User: What is the target?

Advisor: It is a DUF2087 domain-containing protein from Archaea, and the binder is a nanobody (VHH).

User: Here is the target sequence: MSRLKGLWTILGDIDDPGEREELALVATAIQVHFPDGAVRERSVVEFMAIRFRWPASRTRRRLDALVSLGVLRCTRDLADNWTKVFQVVDRPHVPAAAAVELGA

And the starting nanobody: EVQLLESGGGEVQPGGSLRLSCAASGFTVSDYTMSWYRQAPGKQREWVSVILSAGYIFYAESVKGRFTISRDNAKNTLYLQMSSLRAEDTAVYYCAKDDEDNEDEILDYWGQGTLVTVKP

Co-folded model of the target and the binder:
Amino acid sequence: MSRLKGLWTILGDIDDPGEREELALVATAIQVHFPDGAVRERSVVEFMAIRFRWPASRTRRRLDALVSLGVLRCTRDLADNWTKVFQVVDRPHVPAAAAVELGA
Amino acid sequence: EVQLLESGGGEVQPGGSLRLSCAASGFTVSDYTMSWYRQAPGKQREWVSVILSAGYIFYAESVKGRFTISRDNAKNTLYLQMSSLRAEDTAVYYCAKDDEDNEDEILDYWGQGTLVTVKP
Repeated sequence: MSRLKGLWTILGDIDDPGEREELALVATAIQVHFPDGAVRERSVVEFMAIRFRWPASRTRRRLDALVSLGVLRCTRDLADNWTKVFQVVDRPHVPAAAAVELGA
Repeated sequence: EVQLLESGGGEVQPGGSLRLSCAASGFTVSDYTMSWYRQAPGKQREWVSVILSAGYIFYAESVKGRFTISRDNAKNTLYLQMSSLRAEDTAVYYCAKDDEDNEDEILDYWGQGTLVTVKP
């Protein structure tokens, strides 16, 4: 199971506390509530709408930002109409020589 | 046309059980997020439970371990099995369908509600 160790370090470059909080909320929701670590975009959108009353566009923007920050990986499921699948990135074995600093 | 019809409410003693039903028409229950909310007199409506379209199930902390959400796709019906009922569970219970097709706002479809009264 991926862990969100260092999430707040990765988010540290984001000056807006509200944005940091929303990003952390989405990442944590995926880690805590979707235990397979790979979850379809629609399920995250549905969860955030029910629990926090977020419109789908807000959830999608935060997902995209988390991918850009390296917190999530996004792939597409060819067998299911190229649906986006998000996964919390597992970092236990980044070699020191190959580590480009991503805020770890 | 989307319609949701709740039933199964009534009076019950503390510790009792009830099963609520939400018969849906105009859409397929398994294709959408379906949820239960409740509203006690003088209080804000609160979320109780959800089953996401992919089948993930979540509960409010106050009902976890006592309530079970389920759906029967053949009957196009959502259920809420309530057990170990307490006075604080007294409320009108609403079934809801979330319309996630609307990117910029949330539009929910709601039933009329069914009253659950837990007597002292």

Where does it sit on the target?

Advisor: The modelled site is largely helical. It combines the target's hydrophobic F34, F47, A49, I50 and W54 with its acidic E46 and basic R42, R53 and R60. Numbering is sequential along each chain, with no antibody scheme. All structures and binding outcomes here are computed predictions, not measurements.

User: What does T33L, in the nanobody's CDR1, do?

Advisor: T33L is predicted to bind more tightly and becomes the working design. Threonine lies against target E46 and I50 and hydrogen-bonds to E46. Leucine touches both but gives up the bond, while binder L52 loses contact with target F47. A nonpolar side chain may suit the surface around target I50 enough to offset those losses.

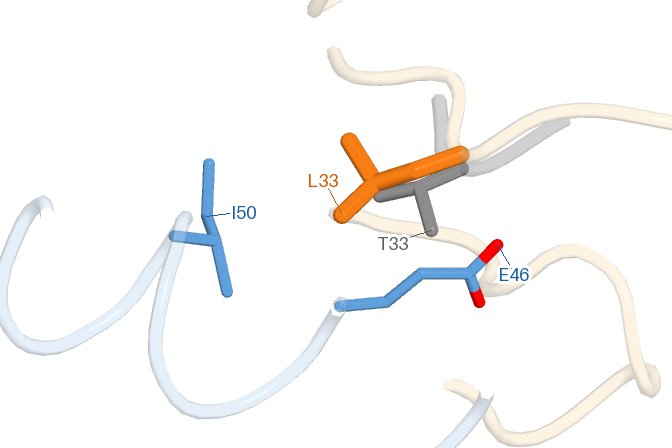
T33L beside target E46 and I50, with the old side chain gray, the new one orange and target residues blue. Only one of the repeated predictions is pictured each time, with dashes for its possible hydrogen bonds; a bond that most other predictions lack is treated as absent in the text.

User: What about L52Y in CDR2?

Advisor: It comes out far behind the working design in the prediction. Leucine rests against target F34 and E46, whereas the tyrosine variant has no reliable placement. The larger, more polar ring may not fit that space.

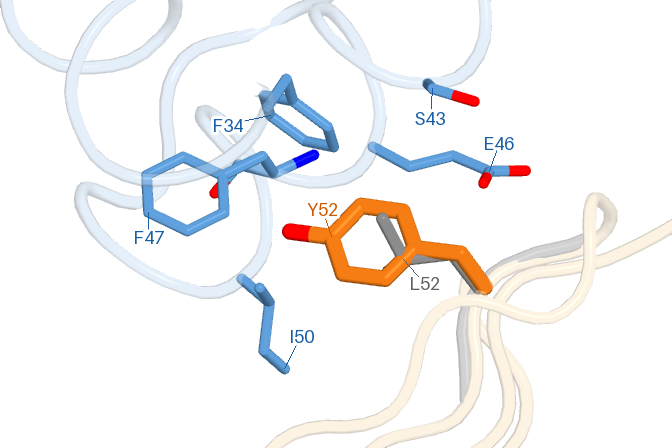
L52Y overlaid on the earlier pose, near target F34, E46 and F47.

User: And E105P in CDR3?

Advisor: E105P is expected to reduce affinity sharply. The glutamate only grazes target P55, and the variant's position is uncertain, so contacts explain little. Proline might restrict the backbone in a way this loop cannot accommodate.

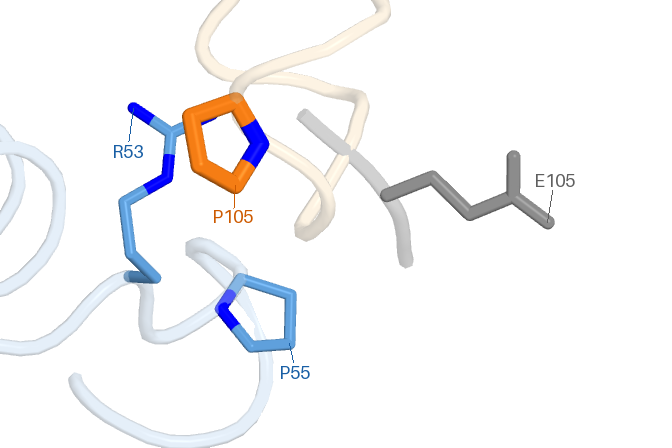
E105P overlaid on the earlier pose, near target R53 and P55.

User: How does S53M+F58I, both in CDR2, fare?

Advisor: The pair is predicted to bind much more weakly. Binder S53 hydrogen-bonds to target E46 through backbone and side chain, and binder F58 nestles against target H33, F34 and F47. The variant finds no convincing pose. Losing the hydroxyl or the aromatic ring could be responsible, but this trial cannot separate them.

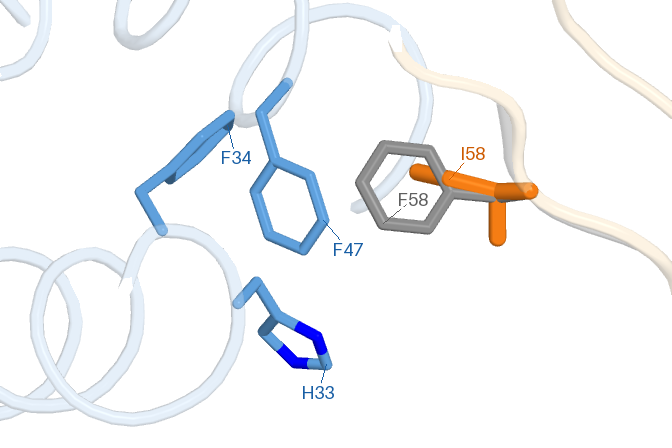
F58I overlaid on the earlier pose, with target H33, F34 and F47.

User: What happens with E105D?

Advisor: Predicted affinity falls steeply. Aspartate keeps the charge on a shorter side chain, yet the nanobody can no longer be placed with confidence. Glutamate's faint contact with target P55 does not explain such sensitivity.

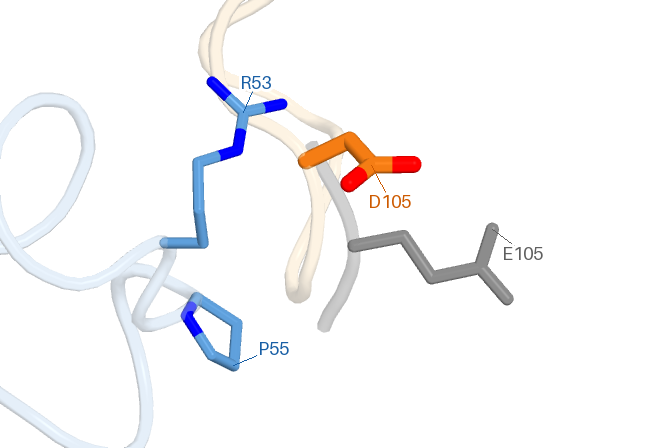
E105D superimposed on the earlier pose, beside target R53 and P55.

User: And L52I+D108N, spanning CDR2 and CDR3?

Advisor: Together they come out far behind in the prediction. Isoleucine branches closer to the backbone than the leucine lying against target F34 and E46. Asparagine removes the charge that binder D108 uses in a salt bridge to target R53. Either could matter, and the new pose is too uncertain to interpret.

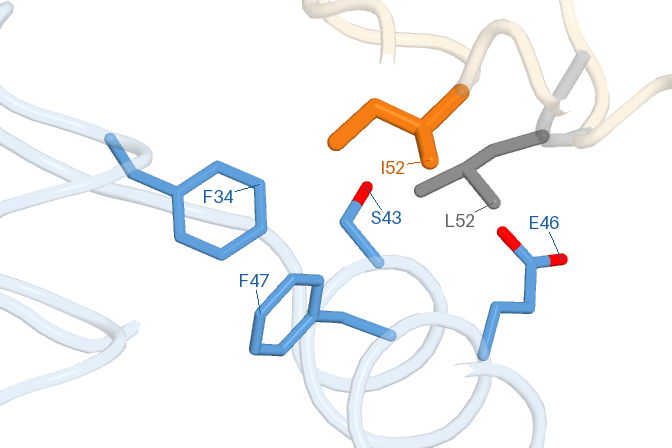
L52I with target F34, S43, E46 and F47.

User: What does D31W do in CDR1?

Advisor: It is expected to reduce affinity greatly. Binder D31 makes a backbone hydrogen bond to target R42, which tryptophan could in principle keep, but no dependable pose emerges. Added bulk or lost negative charge near the arginine may be the cause.

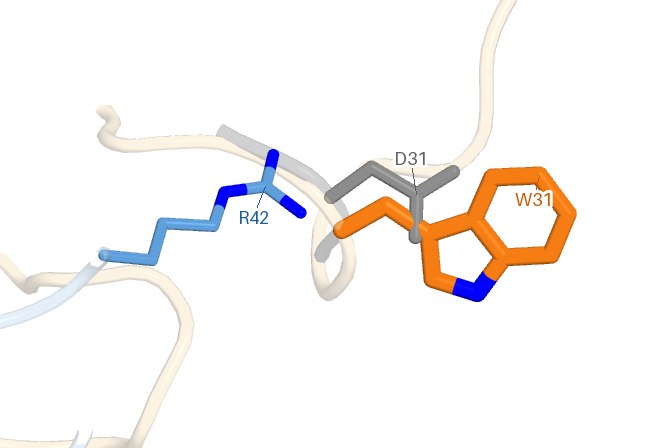
D31W beside target R42.

User: How about D104M in CDR3?

Advisor: Much weaker binding is predicted. Aspartate hydrogen-bonds to target S57, while the variant's contacts are unresolved. Methionine is a poor hydrogen-bond partner, so the loop plausibly loses a polar anchor.

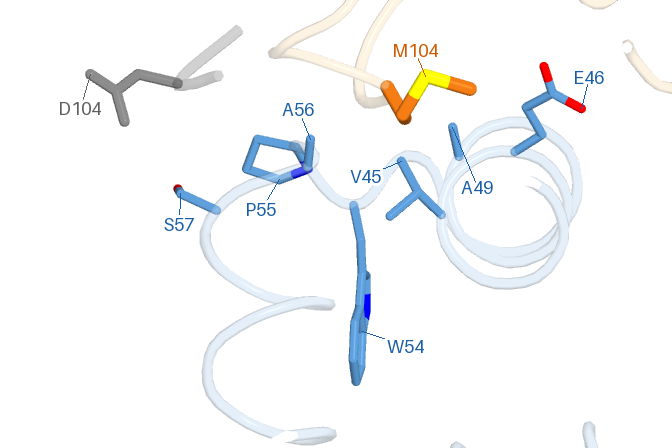
D104M overlaid on the earlier pose, near target P55, A56 and S57.

User: What is the result for L52H?

Advisor: L52H falls far behind in the prediction, with no trustworthy pose. A flat, polar histidine probably cannot reproduce leucine's fit against target F34 and E46. Together with the tyrosine result, this suggests a need for leucine's shape and nonpolar character.

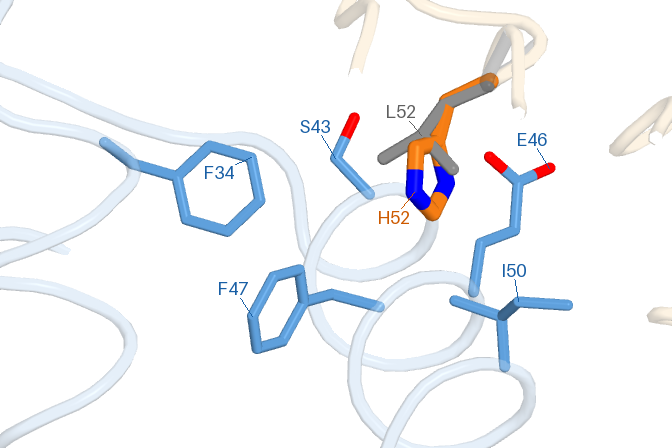
L52H superimposed on the earlier pose, near target F34, E46 and F47.

User: And Y56L+E100W, in CDR2 and CDR3?

Advisor: This variant is predicted to bind far more weakly. It removes both a ring that contacts target F34 and S43 and a carboxylate that pairs with target R42. The new arrangement is uncertain, and neither mutation can be blamed alone.

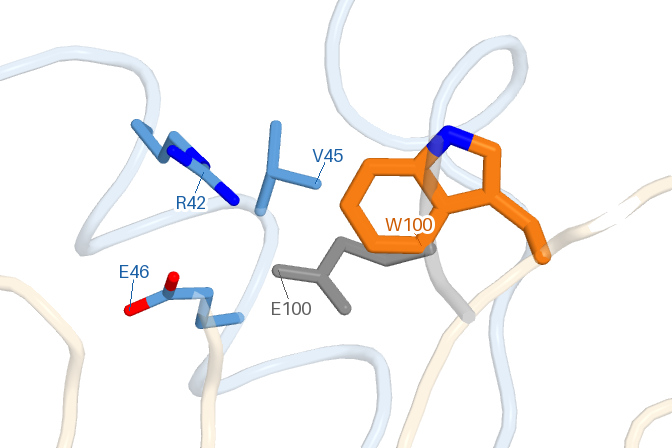
E100W overlaid on the earlier pose, with target R42, V45 and E46.

User: What about E103Y in CDR3?

Advisor: A large drop in affinity is expected. Binder E103 forms backbone hydrogen bonds with target A56 and S57 and a salt bridge with target R60. The variant has no settled placement. Tyrosine cannot supply the charge, which may also help hold the backbone in position.

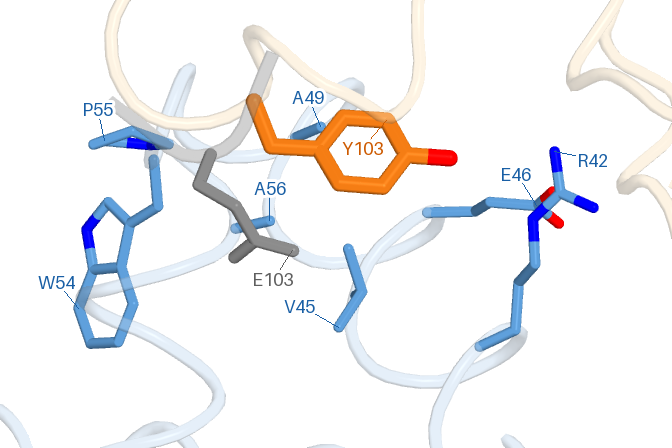
E103Y overlaid on the earlier pose, near target W54, P55 and A56.

User: How does D98I, also in CDR3, turn out?

Advisor: D98I is predicted to bind much more tightly and joins T33L in the working design. Aspartate has no consistent target contact, and isoleucine only brushes target I50 and R53, so new contacts hardly account for the gain. It may come from removing a charge that is costly to shield from water beside a hydrophobic surface.

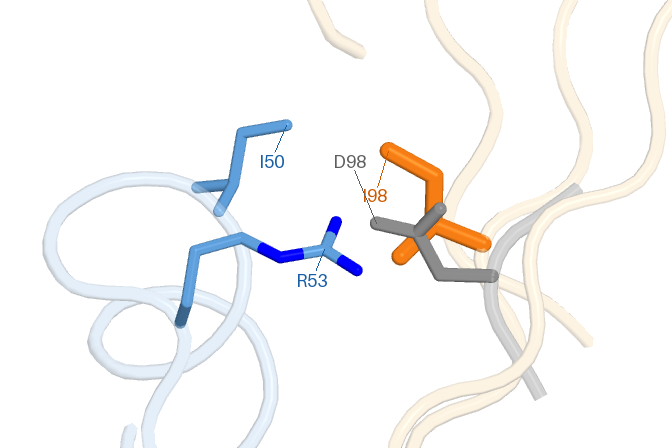
D98I with target I50 and R53.

User: And D108I?

Advisor: It comes out far behind the new working design in the prediction. The salt bridge to target R53 disappears, and isoleucine makes no lasting contact in its place. This single mutation suggests that the charge pair matters.

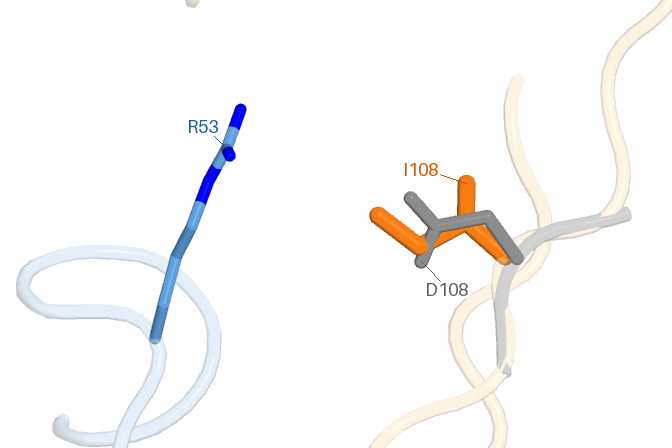
D108I beside target R53.

User: What does L33A do?

Advisor: Predicted binding is essentially unchanged, so the working design keeps leucine. Alanine still touches target E46 but no longer reaches I50. Meanwhile, binder I98 settles against target I50 and binder framework residue W47 against target R51, which may compensate. A large side chain seems unnecessary here, at least with binder I98 present.

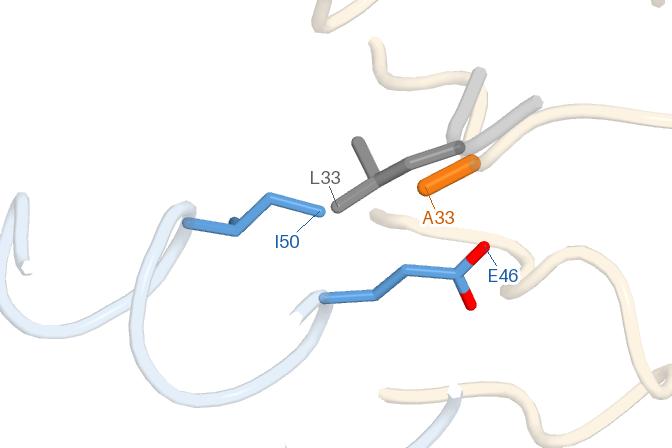
L33A with target E46 and I50.

User: How about I98L+E100D in CDR3?

Advisor: The pair is expected to enhance affinity, and both mutations enter the working design. Leucine rests firmly on target A49 and I50, where isoleucine only skims I50 and R53. Aspartate keeps the salt bridge to target R42, gives up contact with target V45 and no longer sits close to the like-charged target E46. Better packing, less repulsion or both could explain the gain.

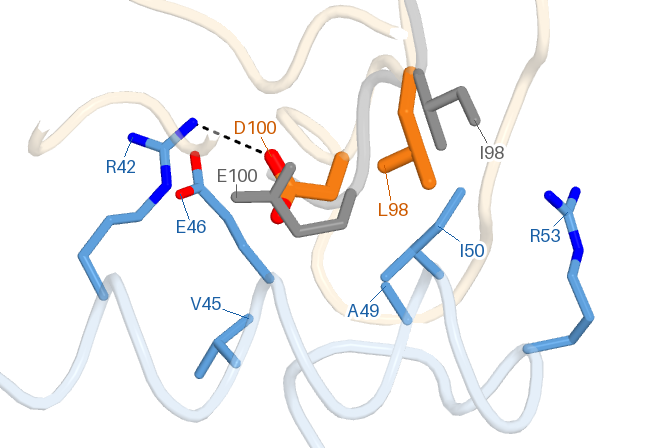
I98L+E100D with target R42, E46, A49 and I50.

User: And I106L, in the same loop?

Advisor: It comes out about level in the prediction, and isoleucine stays. Both side chains contact target A49, R53, W54 and P55, so this patch appears to accept either shape. Binder D100 also comes close to the like-charged target E46 in this variant.

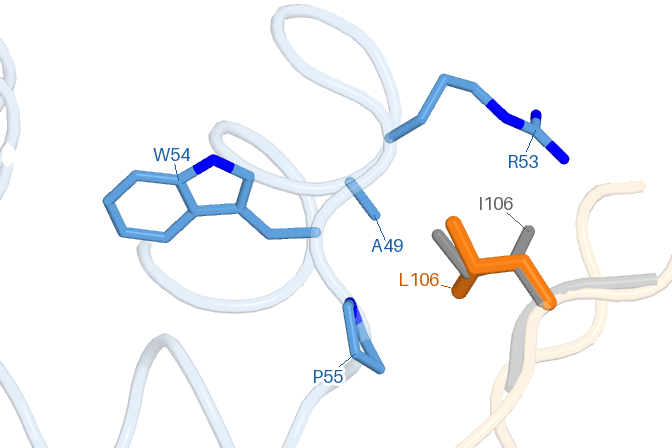
I106L with target A49, R53, W54 and P55.

User: Which design is best overall?

Advisor: The one carrying T33L+D98L+E100D relative to the start, which it far surpasses in predicted binding. Its interface is modelled with confidence, and its sequence is: EVQLLESGGGEVQPGGSLRLSCAASGFTVSDYLMSWYRQAPGKQREWVSVILSAGYIFYAESVKGRFTISRDNAKNTLYLQMSSLRAEDTAVYYCAKLDDDNEDEILDYWGQGTLVTVKP

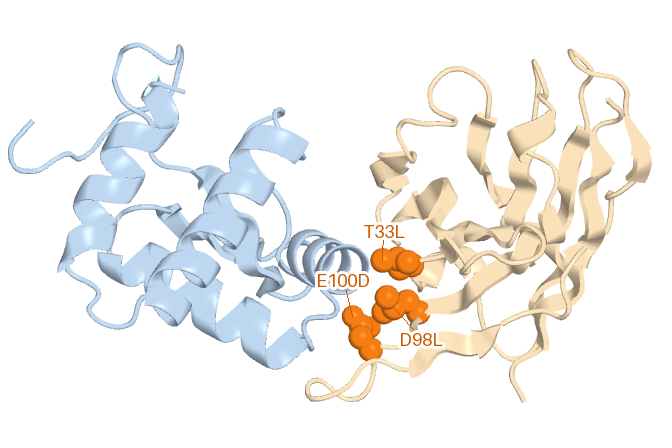
The final complex, with the target pale blue, the binder pale orange and side chains that differ from the start as orange spheres.

User: What does this target want from a binder?

Advisor: The predictions favor nonpolar side chains around target A49 and I50. On the binder, that means leucine at 33, where alanine can also serve, leucine or isoleucine rather than aspartate at 98, and either isoleucine or leucine at 106. In CDR2, they favor keeping L52 and the aromatic Y56 and F58 around target F34, with binder S53 hydrogen-bonding to target E46, though the evidence for 53, 56 and 58 comes from paired mutations.

They also favor acidic partners for the target's arginines: binder D100 for R42, binder E103 for R60 and binder D108 for R53. Binder D104 adds a hydrogen bond to target S57, and negative charge is probably best kept clear of target E46.

The binder changes they disfavor are rings at 52, tryptophan at 31, and hydrophobic or aromatic replacements for the acids at 103, 104 and 108. They also favor retaining E105, which shows that a residue with little target contact is not necessarily free to change.